Side-chain edits in an antibody Fv against an ABM domain protein

The starting design is an antibody Fv that sits mainly on the helices of an ABM domain-containing protein from Bacteroidota. Every structure and binding effect described here is a computational prediction, not a measurement.

The target: MFVRIVKMSFHPEKIEAFLFNFNEKKEFIRKSAGCRLLELYRDKTNPSIFFTYSYWDTEQDLENYRNSDLFKGVWAKTKVLFNDKPQAWSLDKLTSLP

The starting design: VH: QVQLVQSGAEVKKPGASVKVSCKASGYTFTDYNINWMRQAPGQGLEWMGWIWPGYSITTYADKFQGRVTFTLDTSISTAYMELSRLRSDDTAVYYCARDASDKDIVFPAFGIWGQGTLVTVSS VL: DVVMTQSPLSLPVTLGQPASISCRSSQSLLDFEFLNFLHWYLQKPGQSPQLLIYFASKRASGVPDRFSGSGSGTDFTLKISRVEAEDVGVYYCMQEEVYPWTFGQGTKLEIK

A model of the two together, with the target as the first chain:
């Protein structure tokens, strides 16, 4: 199991459209095979910056999701709202404290 | 049946404005972007911008910024494109197009097109 | 603006033979998630454009499997395995990676 983080930045006037689109699709994304957690975060200082934080069982599960029609549709609809290039990381969890 | 039906042909003089309508049916109007394109006689296609009816948010191609306005009437599922300060080189067929869908997944490619509206600008 | 260059601009083809159309972009259309935001349209004589291929290689609903798309980054190809009379028209590639969205000049396919 590993962590996927995606950073996104939006035009301020397009943030509401992003949130609506994410909220419509979030449960379908969460139910993707191998997805164990899906969270959305917004930067406290710059409200145009958002992060998704997700747990995936394997890299193959994430890759299967990224090749799915669900992902392609969600990404294409989200991408048109960006004001800056997104970034993503796949991370091993080294420590976890309750 | 998903359809986009546009208003009829228009003849305008230079300096005037034109407003083309695009009436949608057979789907949830607010879920899909409407893109506007034009095609001058014997020429290729040119993208003008899009509007997302759910939020009335727009993106205009820089070439048209300041002359084009996209508006909506969601009560009749209709999008409008208004182009002002018309010139003879604005003579074209104007198209509206909706995002594609496949098995209820929305894609940004232009999947459904209106029939086109000829706008002729001449003195 | 991203310039989309199609080749050839005129394509006479014998009925039943294959056809191939090239589309080159002035910059990469491969996005952050490795999707190619390149789409193909056909405009039949007297008609509105219709979507054939999206994301470089995926056929739109109802498009015959004799149409296929390939390529990545800057170089893309539309192929028709066996041309039929109904395939006559102008083929456009279009990029949706960098605003403004731009089309190629078109390739006119005719039966000779």
């Amino acid at each position: 199991m590993f962590v996927r983080i995606v950073k996104m930045s939006f035009h301020p006037e397009k943030i509401e459209a992003f949130l609506f689109n994410f909220n419509e699709k979030k449960e379908f994304i969460r139910k993707s095979a191998g997805c164990r957690l899906l969270e959305l975060y917004r930067d406290k200082t710059n409200p145009s910056i958002f992060f998704t934080y997700s747990y995936w069982d394997t890299e193959q599960d994430l890759e299967n999701y990224r090749n799915s029609d669900l992902f392609k549709g969600v990404w294409a609809k989200t991408k048109v709202l960006f004001n800056d290039k997104p970034q993503a990381w796949s991370l091993d969890k080294l420590t976890s404290l309750p | 049946q998903v359809q986009l039906v546009q208003s009829g042909a228009e003849v305008k003089k230079p300096g005037a404005s034109v407003k083309v309508s695009c009436k949608a049916s057979g789907y949830t109007f607010t879920d899909y972007n409407i893109n506007w394109m034009r095609q001058a006689p014997g020429q290729g296609l040119e993208w003008m911008g899009w509007i997302w009816p759910g939020y009335s948010i727009t993106t205009y191609a820089d070439k048209f910024q300041g002359r084009v306005t996209f508006t909506l009437d969601t009560s009749i599922s209709t999008a409008y494109m208004e182009l002002s300060r018309l010139r003879s080189d604005d003579t074209a067929v104007y198209y509206c197009a909706r995002d594609a869908s496949d098995k209820d997944i929305v894609f940004p490619a232009f999947g459904i097109w209106g029939q086109g509206t000829l706008v002729t600008v001449s003195s | 603006d991203v310039v989309m260059t199609q080749s050839p601009l005129s394509l006479p083809v014998t009925l039943g033979q294959p056809a191939s159309i090239s589309c080159r972009s002035s910059q990469s259309l491969l996005d952050f998630e490795f999707l190619n935001f390149l789409h193909w349209y056909l405009q039949k004589p007297g008609q509105s454009p219709q979507l054939l291929i999206y994301f470089a290689s995926k056929r739109a609903s109802g498009v015959p499997d004799r149409f296929s798309g390939s390529g990545s980054g800057t170089d893309f190809t539309l192929k028709i395995s066996r041309v039929e009379a109904e395939d006559v028209g102008v083929y456009y590639c279009m990029q949706e990676e960098v605003y403004p969205w731009t089309f190629g000049q078109g390739t006119k396919l005719e039966i000779k």

Numbering runs sequentially along each chain, not by an antibody scheme. Binder residues are marked heavy or light, and all others belong to the target. The heavy chain covers K14, A17 and F20 and forms a salt bridge with K77. The light chain lies over W75 and pairs acidic side chains with R66 and K79. Each candidate is made from the working design, the best so far, and compared with it.

The first candidate combines heavy Y55->Q and light F55->V, replacing one ring against E16, A17 and F20 and another against K72. Predicted affinity falls. No reliable pose emerges, so lost aromatic packing is only a plausible cause, and neither edit can be singled out.

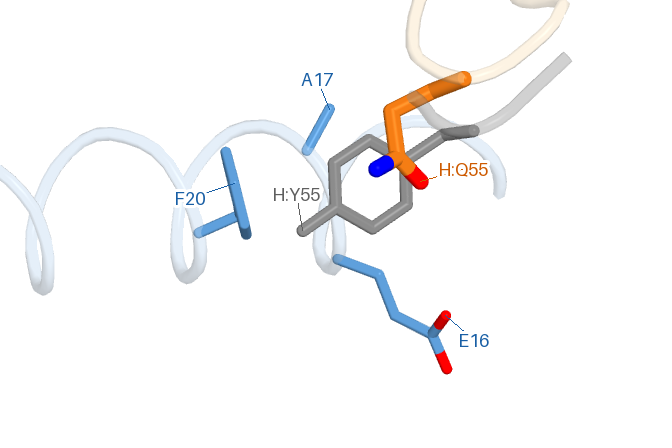
Heavy Y55->Q beside E16, A17 and F20, with the old side chain gray, the new one orange and target residues blue. Dashes in these pictures mark polar contacts in a single prediction; the discussion ignores those that don't recur across predictions.

Heavy I105->D puts an acid where isoleucine rests on D69. The edit is computed to be unfavorable. The model cannot place this complex with confidence, but repulsion between the two aspartates is a reasonable guess.

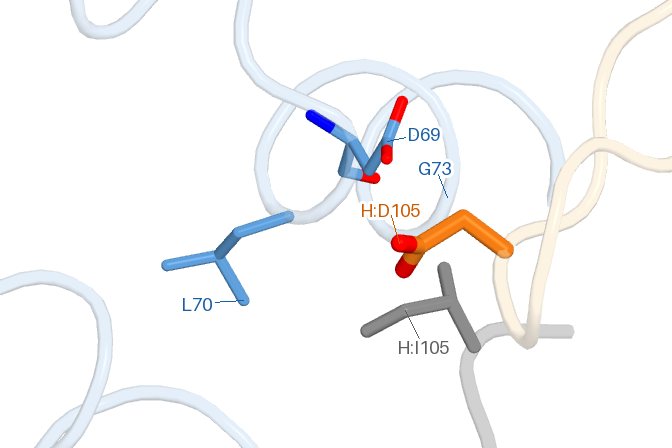
Heavy I105->D near D69, L70 and G73.

Heavy V106->I enlarges a residue that just grazes G73 and K77. Predicted affinity is about level. Isoleucine settles against K77, but nearby packing on D69 and K72 is lost, perhaps cancelling the gain.

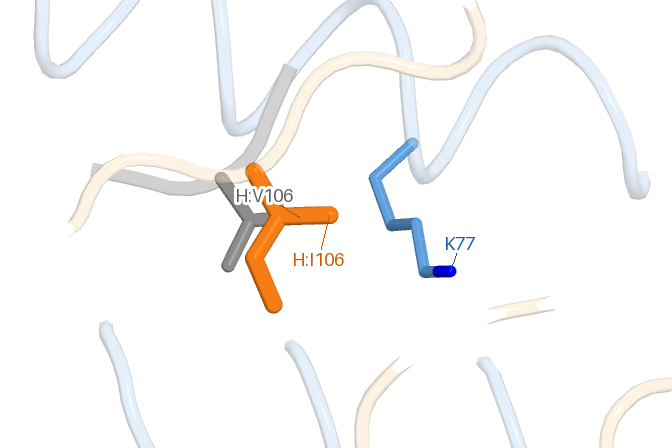
Heavy V106->I beside K77.

Heavy Y55->V shrinks the side chain lying across E16, A17 and F20. The candidate is predicted to bind about as tightly. Valine still meets A17 and F20, suggesting that a small hydrophobic group is enough for this patch.

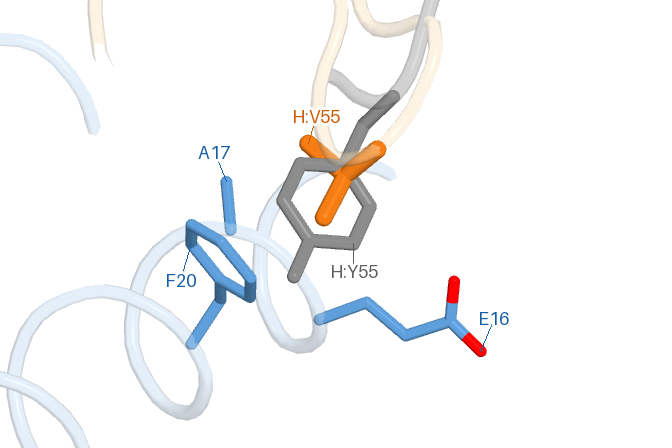
Heavy Y55->V with E16, A17 and F20.

Heavy N33->M replaces an amide that hydrogen-bonds to K77. Predicted affinity rises, and this becomes the working design. Methionine only brushes V80, while heavy W50 and the backbone of heavy T58 pick up contacts with K14. A nonpolar residue may suit the surroundings of V80 better, though so light a touch hardly explains the gain.

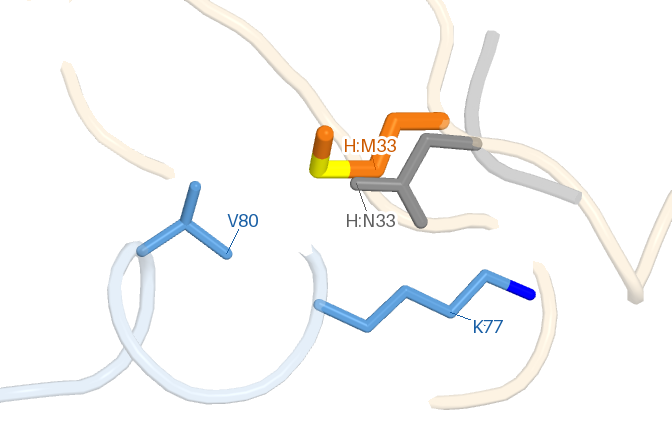
Heavy N33->M near K77 and V80.

Heavy I57->R and light F34->D put charges in place of hydrophobic contacts with K14 and R66, respectively. The pair is predicted to bind more weakly. The arginine forms a salt bridge with E16 and a hydrogen bond to the E13 backbone, and the aspartate pairs with R66. These bonds may not repay the cost of taking charged groups out of water.

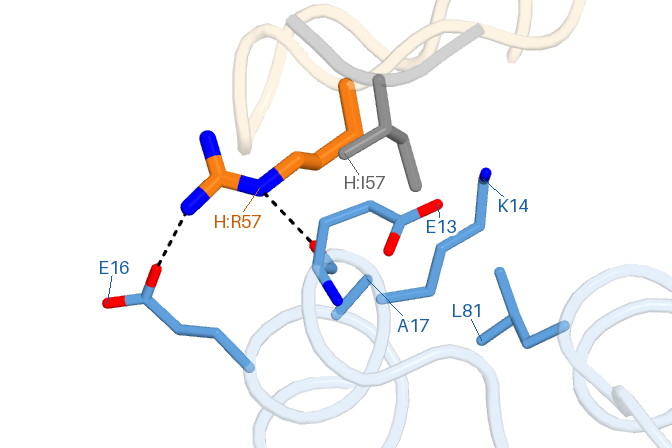
Heavy I57->R among E13, K14, E16, A17 and L81.

Light E33->S shortens a residue that lies on F71 and W75 and holds R66 through a salt bridge and a backbone hydrogen bond. The edit is computed to be neutral. Serine keeps the aromatic contacts and loses both bonds, but the backbone of light F32 now bonds to R66, which may compensate.

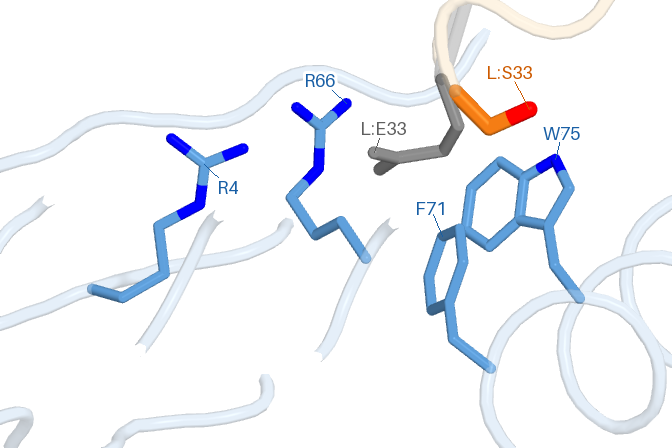
Light E33->S with R4, R66, F71 and W75.

Heavy T58->A alters a residue whose backbone hydrogen-bonds to K14. Predicted affinity hardly moves. Alanine is left with only a glancing contact there, so that bond probably contributes little.

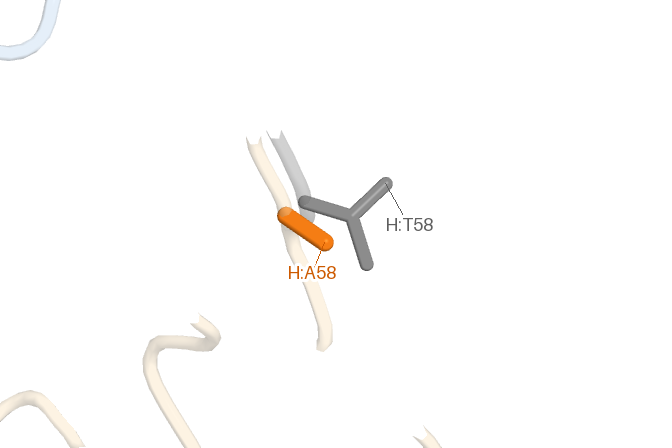
Heavy T58->A, with no target residue close enough to draw.

Heavy W52->V swaps out the indole lying against K77 and L81. By the model, this candidate is far less likely to bind, and it has no dependable pose. Valine probably cannot replace the broad surface that tryptophan offers the leucine and the lysine's hydrocarbon stem.

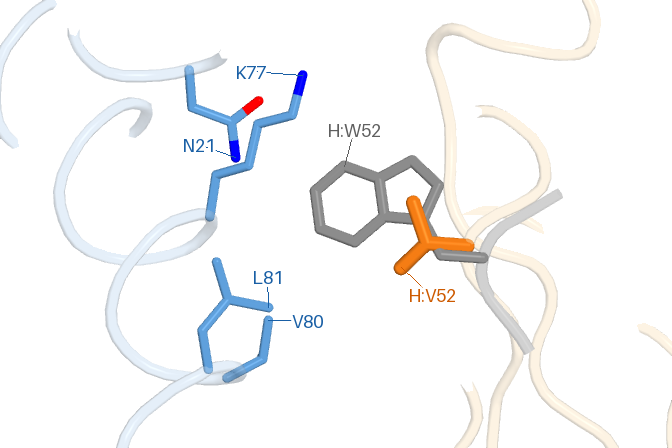
Heavy W52->V among N21, K77, V80 and L81.

Light W101->F trims a ring that touches V80. Predicted binding is essentially unchanged. Phenylalanine makes no lasting target contact, but heavy F107 gains packing on K72 and G73, and light F37 on A76, possibly making up the difference.

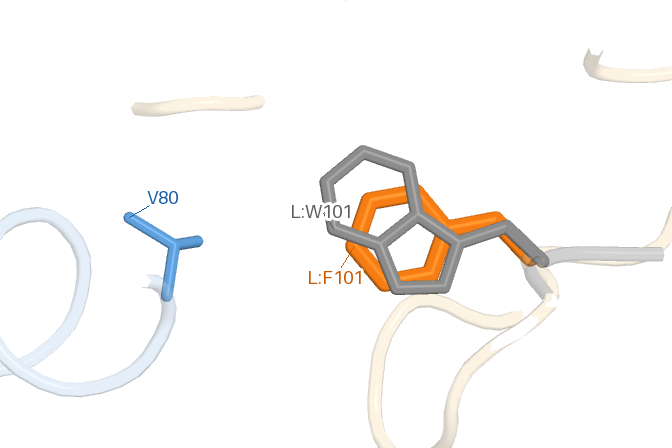
Light W101->F beside V80.

Heavy W50->V and heavy I105->L change a ring spanning K14 and V80 and the residue resting on D69. Predicted affinity falls sharply, with no trustworthy pose to inspect. Losing the tryptophan is the larger chemical change and the likelier cause, but neither edit is tested alone.

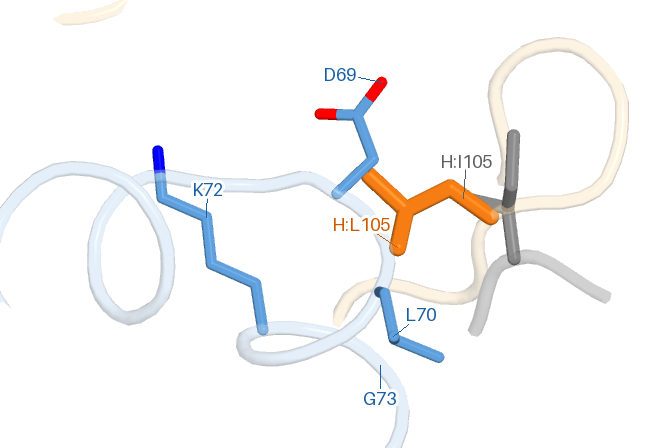
Heavy I105->L near D69, L70, K72 and G73.

Heavy Y55->I and light E33->W replace the ring on A17 and F20 and the acid paired with R66. Together they are computed to be unfavorable. Tryptophan spreads over R4, V6, R66, F71 and W75 without the salt bridge, isoleucine keeps only A17, and two heavy-chain contacts with K14 disappear. Since serine is tolerated at light 33, added bulk or the lost F20 contact seems a better explanation than lost charge.

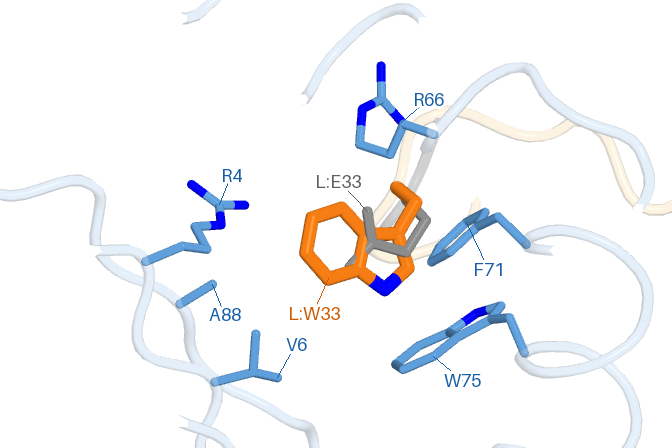
Light E33->W among R4, V6, R66, F71 and W75.

Heavy I57->L comes with light Y99->V. The isoleucine leans on K14, and the tyrosine hydrogen-bonds to the V80 backbone. The candidate is predicted to bind more weakly. Leucine keeps K14 and adds E13, whereas valine has no stable contact with the target. That points toward the missing tyrosine, without isolating it.

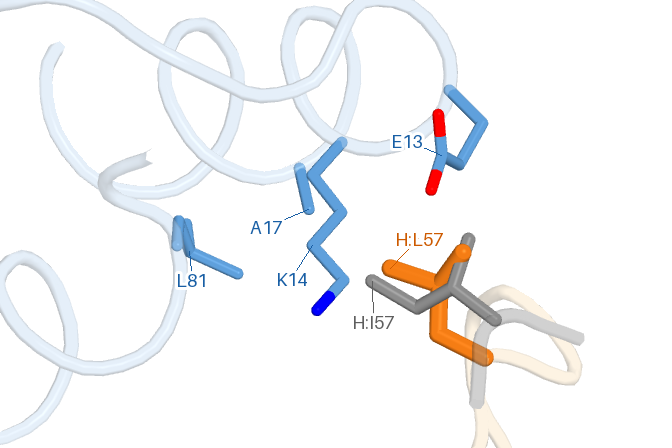
Heavy I57->L with E13, K14, A17 and L81.

Light F34->G removes a ring that lies against R66. The edit is computed to be favorable and joins heavy M33 in the working design. Glycine makes no steady contact itself, but light D31 gains a salt bridge with K79. Less bulk or a freer backbone may let the loop sit more comfortably.

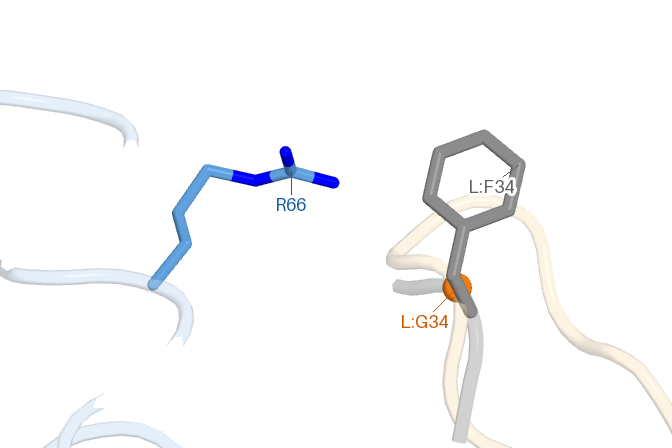
Light F34->G beside R66.

Light E33->D shortens the acid bonded to R66 by one carbon. Predicted affinity stays about the same. Like serine, aspartate keeps F71 and W75 and lets go of R66, which bonds to the backbone of light F32 instead. The salt bridge again looks dispensable.

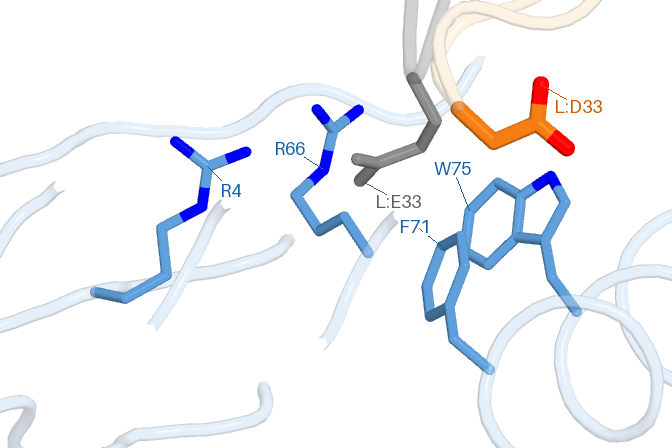
Light E33->D with R4, R66, F71 and W75.

Heavy V106->W and light G34->W put large rings in place of a valine now resting on K77 and a glycine with no steady partner. By the model, the candidate is less likely to bind. Heavy W106 covers A76 and K77, and light W34 only skims R66. Heavy D99 loses its salt bridge with K77 and heavy P108 its contact with V80, which suggests crowding, though either edit could be responsible.

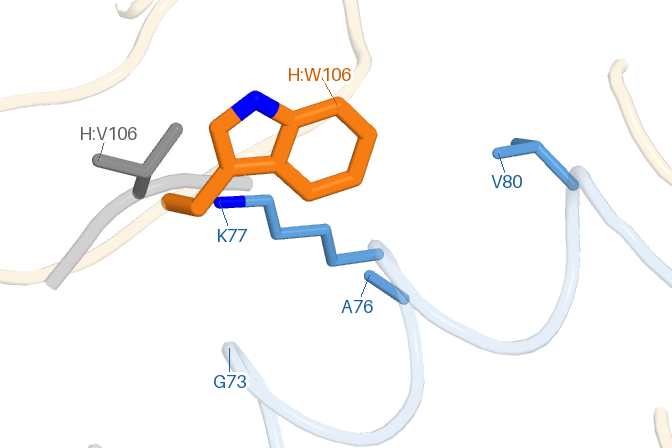
Heavy V106->W near G73, A76, K77 and V80.

Heavy I105->M and light F32->V change the residue on D69 and a ring lying across W75, P86, Q87 and A88. The candidate is predicted to bind much more tightly, and both edits enter the working design. Methionine reaches K72 and G73 as well as D69, while valine gives up only W75. At K79, light E97 gains a backbone hydrogen bond and light D31 loses its salt bridge. The flexible methionine may follow the helix better, and valine may ease the light loop's fit, but their shares cannot be separated.

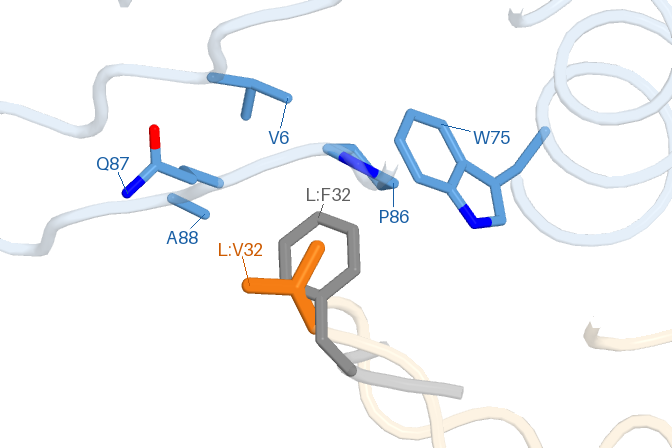
Light F32->V among V6, W75, P86, Q87 and A88.

The best design overall carries heavy N33->M, heavy I105->M, light F32->V and light F34->G. It is predicted to bind far more tightly than the start, with a confidently modelled interface.

Its sequence: VH: QVQLVQSGAEVKKPGASVKVSCKASGYTFTDYMINWMRQAPGQGLEWMGWIWPGYSITTYADKFQGRVTFTLDTSISTAYMELSRLRSDDTAVYYCARDASDKDMVFPAFGIWGQGTLVTVSS VL: DVVMTQSPLSLPVTLGQPASISCRSSQSLLDVEGLNFLHWYLQKPGQSPQLLIYFASKRASGVPDRFSGSGSGTDFTLKISRVEAEDVGVYYCMQEEVYPWTFGQGTKLEIK

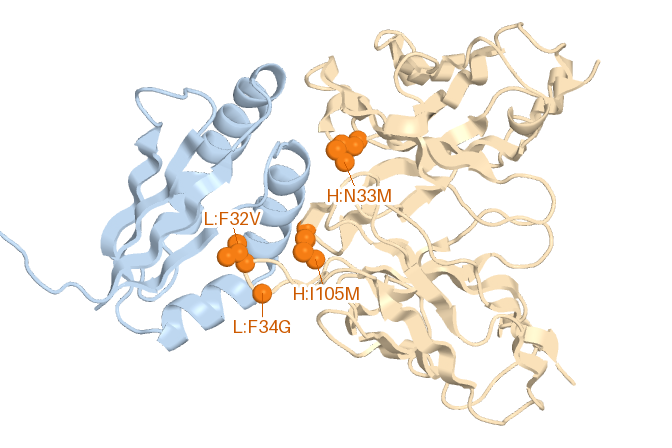
The whole final complex, with the target pale blue, the binder pale orange and side chains that differ from the start as orange spheres.

Against this target, the predictions favor hydrophobic cover around V80, L81 and the stem of K77. That means a large aromatic at heavy 52, probably another at heavy 50, and methionine over asparagine at heavy 33. The favored design also keeps polar anchors: heavy D99 on K77, light E97 on K79 and light Y99 on the V80 backbone, though none is tested alone.

Around that center, the predictions favor flexibility and modest size: glycine at light 34 and, as a pair, methionine at heavy 105 along D69 to G73 with valine at light 32 on P86 to A88. Heavy 55 tolerates valine, and light 33 tolerates serine or aspartate. The things to avoid are an acid facing D69 and a small residue at heavy 52. Less certainly, since the evidence comes from paired edits, the predictions also disfavor adding tryptophans at heavy 106, light 33 or light 34, and trading hydrophobic contacts for new salt bridges.